The target was a methylated-DNA--[protein]-cysteine S-methyltransferase from Pandoraea, with the sequence: MKQAHKIATAIGEIAIESHEGALARLHLPGYLPETLVYSERQTPLSDAVTCQLHEYFAGTRRQFDLPLRLEATPFLRAAWSAICEIGFGRLCSYGDVANRLASRGAARAVGMACRNNPIPLVIPCHRVVAANGALTGFFGGGLSLKQWLIAWEASLLHEDAAPGDGSARPWFGQ

The starting design was an 81-residue minibinder: DDKEIEYIADFLKKMKKFFRKMMKENKGPPIFKKKIKPEHLEELRRALEIVKKMKKKKKFSEEIVLAIQQFLKFMMNKEKQ

A model of the two together, with the target as the first chain:
């Protein structure tokens, strides 16, 4: 059964699409398809997504634990899985992800995976950046949201992280 | 160098308070439309200059340096709109 739900969050309205009790798509504020017809009745999945998104934006959840339904090539699934390993407040380059896939020189294909990410936030492609730190890749919520998420997550990470290399004062918020 | 490290540490405090307020008030970036005041924009530019200088001294993690850079770029882009 395919269903769609709207979820109010700290960053605005998010829409999700679910298939048979698994999360299939997430649409960020400003990018909700006009063709979606929303269910008024909550499901165990929509409740779980709502709860976890609220916890994430409150800063108390650092990992999502949601069943996903990903209909894509084996390469795209592997790329998204590698992207999911990038922790809250951490960053990887497109090349770093490509290396984890044993596909040297596949950074461009990883960029394609970010462009085709059906479930942003949960598959955290906002944590993938160019080697020089540029935000030249796609993020389904736009560049401004990507910049915001990177900065916000890093600000919270310092509260919980051990000191950097141990030779400098702790980051503020520690 | 110590004064500059303290400046960035204080800036990070301000950045965290900013994010906490915006997230609590549901004013994250898609609905954030406030113009930045000129004095705050100058503070952001100064912070960016200091962060770029400190990058080579490894006093801050690359993630934090990048995060400050992206925050500053985000805030400066809002000023241009």
């Amino acid at each position: 059964m395919k269903q769609a739900h709207k979820i109010a969050t700290a960053i605005g309205e998010i829409a999700i699409e679910s298939h048979e009790g698994a999360l299939a798509r997430l649409h960020l504020p400003g990018y909700l398809p006009e063709t979606l017809v929303y269910s008024e009745r909550q499901t165990p999945l929509s409740d779980a997504v709502t709860c976890q998104l609220h916890e994430y934006f409150a800063g108390t959840r650092r990992q999502f634990d949601l069943p996903l339904r990903l209909e894509a090539t084996p390469f795209l699934r592997a790329a998204w899985s590698a992207i999911c390993e990038i922790g809250f407040g951490r960053l990887c380059s497109y090349g770093d992800v490509a290396n984890r896939l044993a596909s040297r020189g596949a950074a461009r294909a990883v960029g394609m995976a970010c462009r085709n990410n059906p479930i942003p936030l949960v598959i955290p492609c906002h944590r993938v950046v160019a080697a020089n730190g540029a935000l030249t890749g796609f993020f389904g919520g736009g560049l401004s949201l990507k910049q915001w998420l990177i900065a916000w997550e890093a600000s919270l990470l310092h509260e919980d992280a051990a000191p950097g290399d141990g030779s400098a004062r702790p980051w503020f918020g520690q | 160098d110590d004064k500059e490290i303290e400046y960035i540490a204080d800036f990070l405090k301000k950045m965290k308070k900013f994010f906490r307020k915006m997230m609590k008030e549901n004013k994250g970036p898609p609905i954030f439309k406030k113009k930045i005041k000129p004095e705050h924009l100058e503070e952001l530019r100064r912070a960016l200059e200091i962060v770029k200088k400190m990058k080579k001294k490894k006093k801050f993690s690359e993630e934090i340096v990048l995060a400050i850079q992206q925050f500053l770029k985000f805030m400066m882009n809002k000023e241009k709109q």

The site centered on the target helix carrying Trp148, Ala151, Trp152 and Ser155, flanked by loops bearing Ala10, Arg90 and Leu91. The binder met it with helix 1, the following loop and helix 3. All structures and binding effects here were computed, not measured, and may be mistaken.

## Candidate 1

Modeling suggested that, upon p.Lys13Leu/p.Lys16Leu, the binder lost much of its affinity. In binder helix 1, Lys13 had made no steady contact, whereas Lys16 had packed on target Ser155 and formed a salt bridge with target Glu159. The candidate had no reliable pose. Leucine cannot pair with a carboxylate, which may have contributed. The starting design remained the running best.

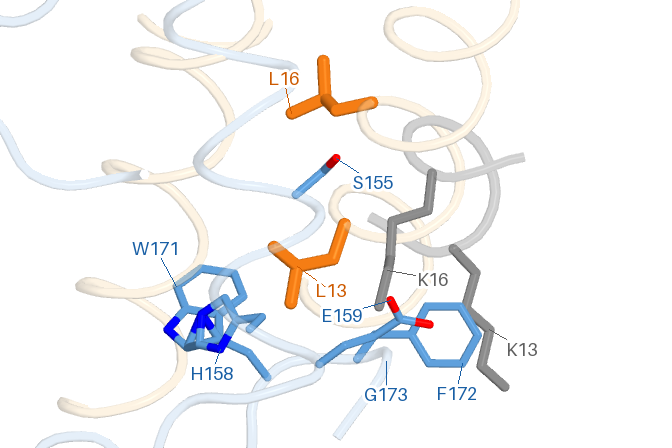
The p.Lys13Leu/p.Lys16Leu variant is laid onto the earlier pose near target Ser155, His158 and Glu159, with old side chains gray, new ones orange and target residues blue. Each close-up shows one of several predicted models, with close polar atoms joined by dashes; the discussion ignores those that don't recur across predictions.

## Candidate 2

When p.Pro29Val/p.Ala67Val was modeled, the complex was destabilized. Binder loop residue Pro29 had rested on target Leu145 and Trp148; valine only grazed target Ala10. In helix 3, Ala67 had brushed target Ile150, Ala151 and Ala154, and valine now pressed on target Ala154 and Trp171. The binder shifted, reaching target Phe172 but losing contacts with both Trp148 and Trp152, apparently a poor exchange. Neither substitution was kept.

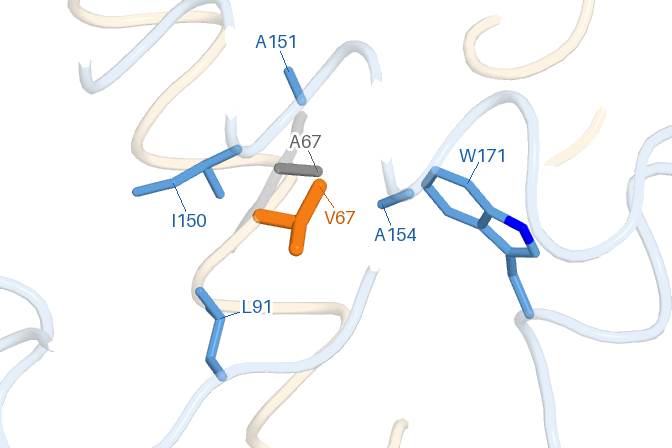
The p.Ala67Val substitution is shown with target Ile150, Ala151, Ala154 and Trp171.

## Candidate 3

Owing to p.Glu63Val/p.Leu66Arg, the predicted complex weakened sharply. In binder helix 3, Glu63 had formed a salt bridge with target Arg90, and Leu66 had packed on target Leu91, Val129 and Gly133. No dependable pose emerged. Removing an ion pair and putting a charge on a nonpolar patch were both plausible causes, and the pair was discarded.

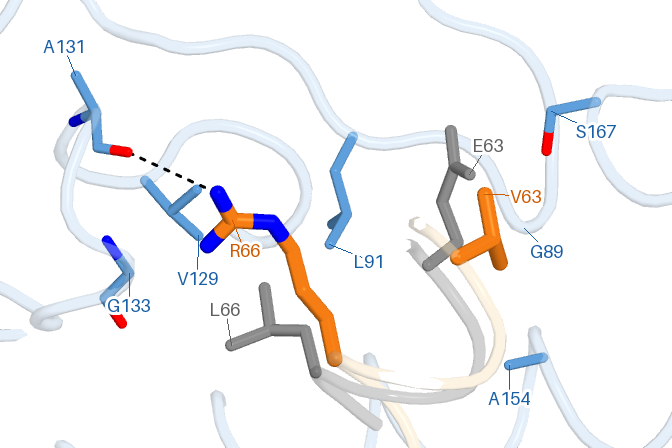
The p.Glu63Val/p.Leu66Arg substitutions are shown with target Gly89, Leu91, Val129 and Gly133.

## Candidate 4

According to the model, p.Met23Tyr/p.Ala67Val likely diminished binding greatly. Met23, in binder helix 1, had nestled among target Ala10, Phe57, Trp148 and Trp152. A rigid tyrosine ring may have fitted poorly where flexible methionine had lain, but the candidate could not be placed with confidence, and Val67 may have shared the blame. The running best stood.

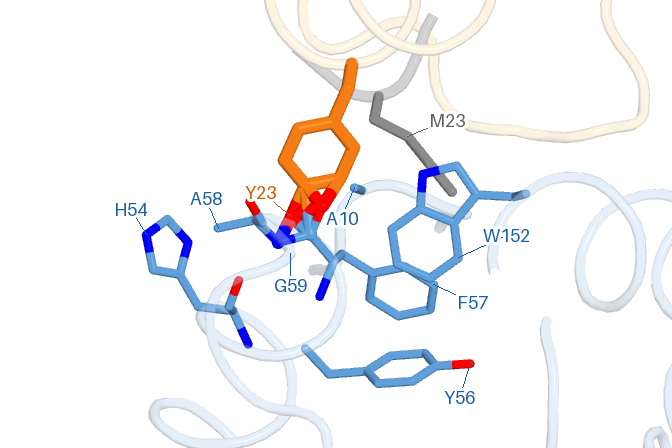
The p.Met23Tyr substitution is shown with target Ala10, Phe57 and Trp152.

## Candidate 5

The p.Phe19Trp/p.Ala67Tyr pair was, as predicted by the model, a large loss for binding. Phe19, in binder helix 1, had packed on target Trp148, Ala151 and Trp152, while Ala67 had lain lightly against the same target helix. No convincing pose remained. Both replacements added bulk facing that helix, suggesting crowding, and both were dropped.

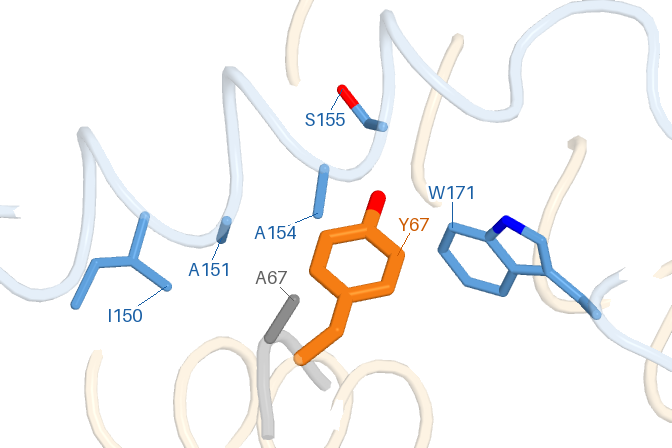
The p.Ala67Tyr substitution is shown with target Ile150, Ala151, Ala154 and Ser155.

## Candidate 6

For p.Asn26Trp/p.Lys58Phe, the computed verdict was far worse. Both positions lay in binder loops: Asn26 had touched target Ala10, and Lys58 had lacked a steady partner. The candidate's placement was uncertain, and these sparse contacts did not explain so large a loss. The starting design was retained.

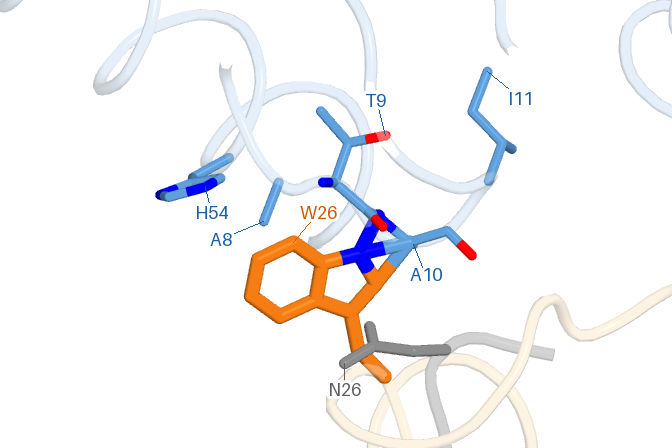
The p.Asn26Trp substitution is shown with target Thr9, Ala10 and Ile11.

## Candidate 7

Modeling suggested that, upon p.Pro29Phe/p.Ala67Met, the binder lost affinity. Binder Phe29 kept proline's contact with target Leu145 but exchanged Trp148 for Ser144, and binder Met67 packed on target Ala151 and Ala154. Although both new side chains found partners, the pose moved and binder Pro30 left target Ile11 and Pro29. The added bulk may have unseated the loop. Neither change was adopted.

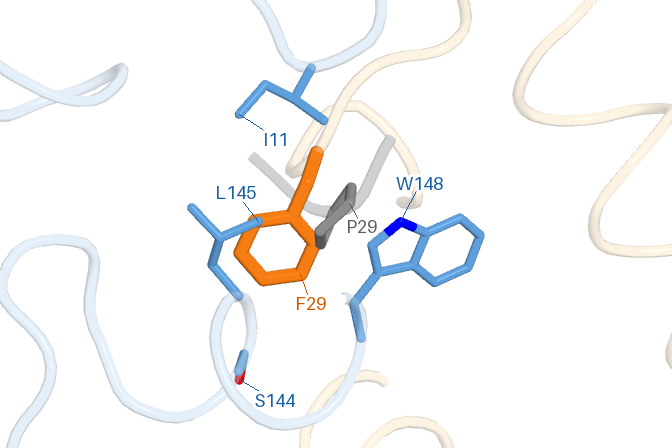
The p.Pro29Phe substitution is shown with target Ile11, Ser144, Leu145 and Trp148.

## Candidate 8

When p.Lys16Leu/p.Lys59Trp was modeled, the complex was strongly destabilized. Binder loop residue Lys59 had made no lasting contact, whereas Lys16 had supplied the salt bridge to target Glu159. No trustworthy pose was found. A second loss involving Leu16, with a different companion, strengthened the inference that this lysine mattered. The running best was unchanged.

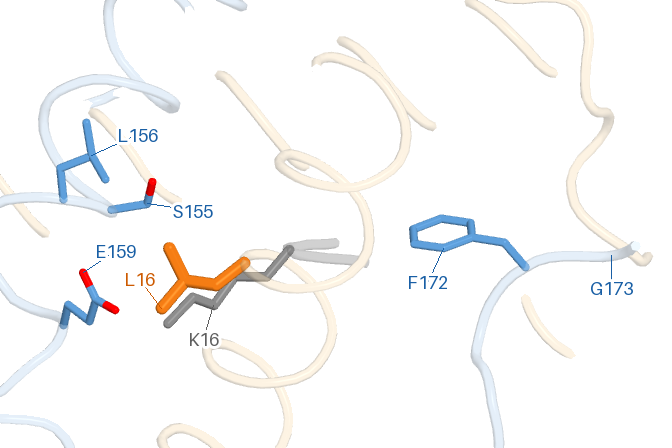
The p.Lys16Leu substitution is shown with target Ser155, Leu156 and Glu159.

## Candidate 9

With p.Lys16Arg/p.Phe71Val, the predicted complex weakened severely. Arginine preserved the positive charge that had faced target Glu159, while valine removed the ring that binder helix 3 had laid on target Ala151. The model settled on no clear pose. Either position 16 needed lysine's shape as well as its charge, or the lost ring was costly, or both. The pair was set aside.

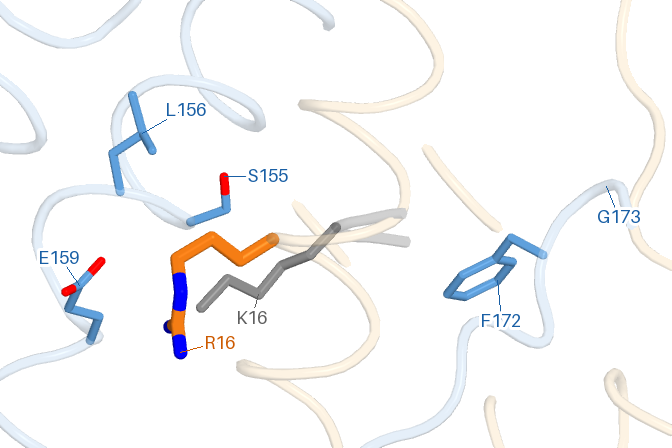
The p.Lys16Arg substitution is shown with target Ser155, Leu156 and Glu159.

## Candidate 10

From what the model indicated, p.Leu12Ile/p.Pro29Ile likely diminished binding. In binder helix 1, Leu12 had packed on target Trp171, but isoleucine merely skimmed target His158. Binder Ile29 held no steady contact. As the pose shifted, the backbone hydrogen bond from binder Gly28 to target Ala10 gave way to one from Asn26, and binder Pro30 left target Ile11. Proline's rigid ring may have helped shape this loop, and the starting design stayed.

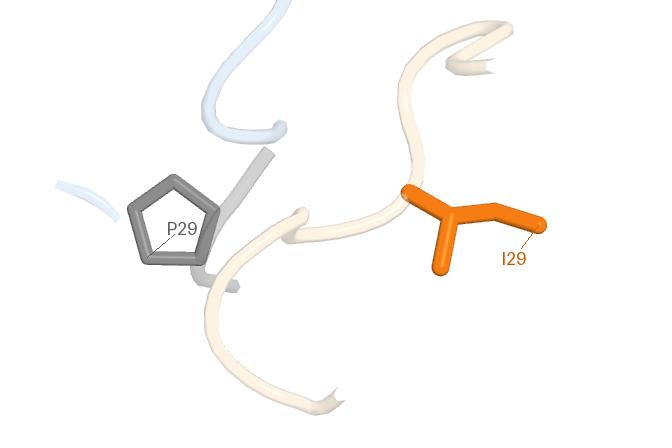
The p.Pro29Ile substitution is shown with the old binder laid onto the new pose and no target residue close enough to be drawn.

## Candidate 11

The p.Arg20Lys/p.Ala67Gly pair was, on the model's reading, a gain for binding. Neither residue at position 20, in binder helix 1, made a steady contact, and Gly67, like alanine, only brushed target Ile150, Ala151 and Ala154. Binder Phe19 gained target Ser155, while binder Phe74 lost target Gln147. These contacts explained little. Since every larger residue at position 67 had accompanied a loss, removing the methyl group may have eased a tight approach, though neither substitution was tested alone. Both entered the running best.

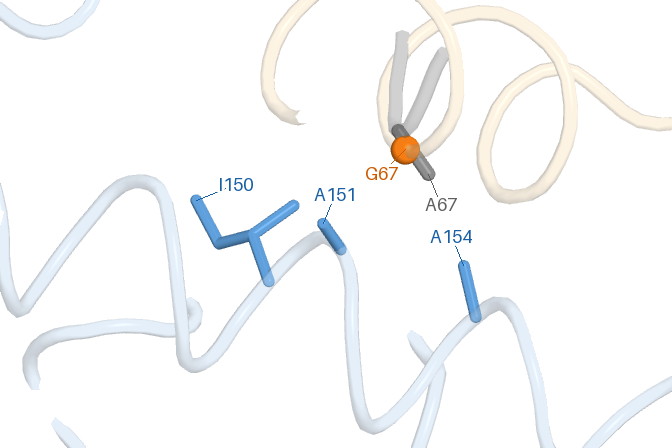
The p.Ala67Gly substitution is shown with target Ile150, Ala151 and Ala154.

## Candidate 12

For p.Phe19Tyr/p.Asn26Asp, the computed verdict was much worse. Binder Phe19 had been lodged against target Trp148, Ala151, Trp152 and Ser155, and binder Asn26 against target Ala10. No credible pose resulted. A hydroxyl in a snug, largely nonpolar site, or a new charge on the loop, could have been responsible. Candidate 11 remained the running best.

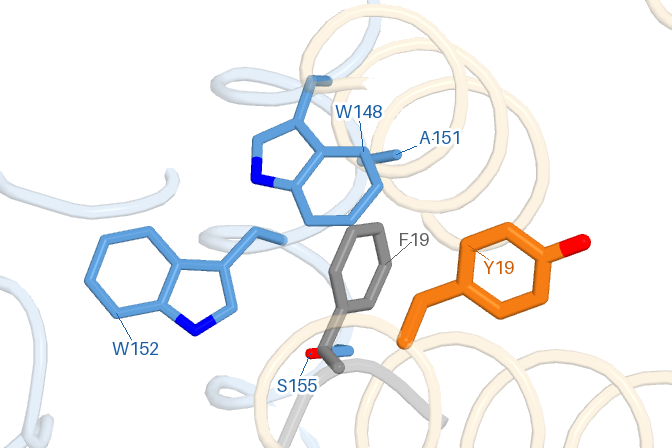
The p.Phe19Tyr variant is laid onto the earlier pose beside target Trp148, Ala151, Trp152 and Ser155.

## Candidate 13

Modeling suggested that, upon p.Lys27Pro/p.Leu66Phe, the binder gained affinity. Binder Phe66 kept leucine's contacts with target Leu91, Val129 and Gly133 and extended to Leu135 and Ile150, apparently filling this nonpolar patch more fully. In the binder loop, Lys27 had grazed target Ala10; proline also skimmed Thr9 and Gly12 and may have stiffened the backbone.

The pose shifted, bringing binder Lys13 onto target His158 and letting binder Lys20 hydrogen-bond to the backbone of target Ala58. Binder Pro29 traded target Trp148 for the target's own Pro29, and binder Phe74 left target Ser144. The credit could not be divided, and both substitutions joined the running best.

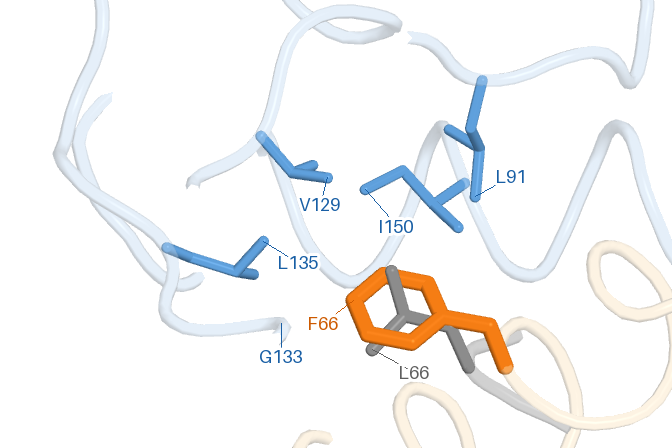
The p.Leu66Phe substitution is shown with target Leu91, Val129, Gly133, Leu135 and Ile150.

## Candidate 14

When p.Glu63Asp/p.Phe74Leu was modeled, the complex was destabilized. The shorter binder Asp63 kept the salt bridge to target Arg90 and a hydrogen bond to the backbone of target Leu91, but lost Gly89. In helix 3, Leu74 retained phenylalanine's contact with target Trp148 and added Ser144 and Gln147. The pose moved, and binder Gln70 replaced Asn77 in hydrogen-bonding to target Gln147. The contacts gave no clear cause, though reduced reach or lost aromatic packing was possible. Neither change was kept.

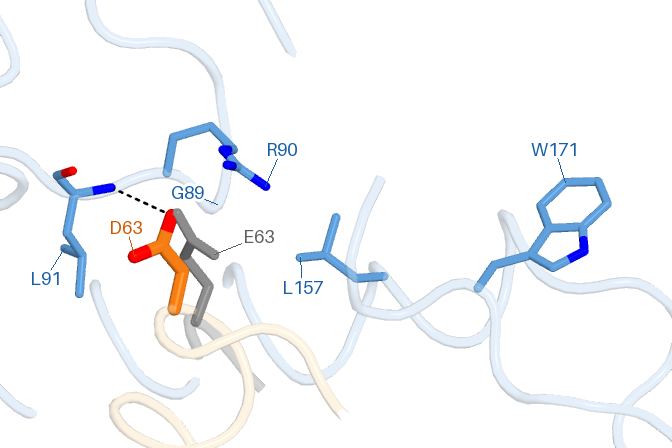
The p.Glu63Asp substitution is shown with target Gly89, Arg90 and Leu91.

## Candidate 15

Owing to p.Lys13Phe/p.Ile64Phe, the predicted complex weakened. Binder position 13 moved from target His158 to Pro163. In helix 3, Ile64 had touched target Leu157, and phenylalanine added Ala154 and His158. The shifted binder gained packing on target Trp171, but its Lys16 lost the salt bridge to target Glu159, its Lys20 left Trp152, and its Asn77 lost the hydrogen bond to Gln147. The new packing seemingly did not repay these losses, and the pair was discarded.

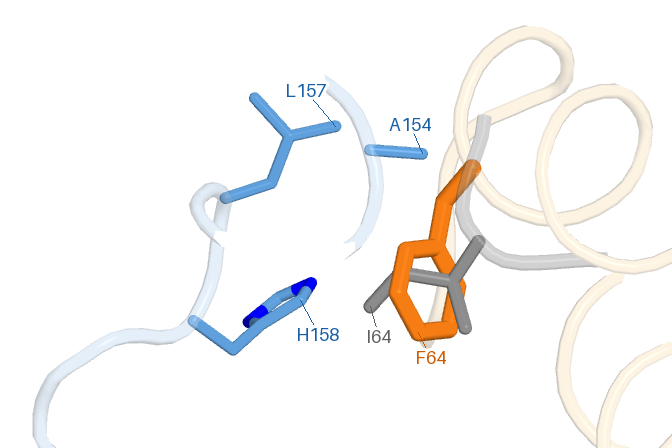
The p.Ile64Phe substitution is shown with target Ala154, Leu157 and His158.

## The resulting design and its site

The overall best was candidate 13, carrying p.Arg20Lys/p.Lys27Pro/p.Leu66Phe/p.Ala67Gly. It was predicted to bind far better than the starting design, with a confidently modeled interface.

Its sequence was: DDKEIEYIADFLKKMKKFFKKMMKENPGPPIFKKKIKPEHLEELRRALEIVKKMKKKKKFSEEIVFGIQQFLKFMMNKEKQ

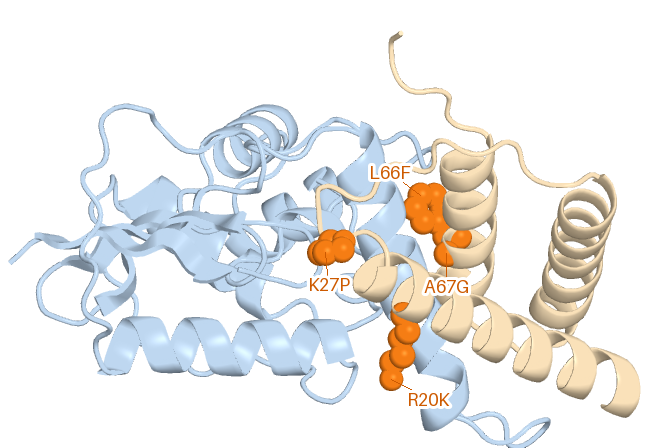
The whole final complex is shown with the target pale blue, the binder pale orange and side chains that differ from the start as orange spheres.

Because substitutions came in pairs, preferences at single positions remained inferences. The predictions favored a nonpolar core, with binder Phe19, Met23 and Phe74 around target Trp148 and Trp152, and binder Met15 and Phe71 on target Ala151. They favored an aromatic ring at binder position 66 for the patch around target Leu91, Val129 and Leu135, beside a minimal residue at 67. At the edges, they favored binder Lys16 opposite target Glu159, Glu63 opposite target Arg90, Lys20 near the backbone of target Ala58, and prolines at binder loop positions 27 and 29.

The predictions disfavored candidates that enlarged binder positions 19, 23 or 67, put a charge at 66, or replaced Lys16, Asn26, Pro29 or Glu63. Extra hydrophobic bulk was best avoided where it accompanied the loss of established packing or a salt bridge.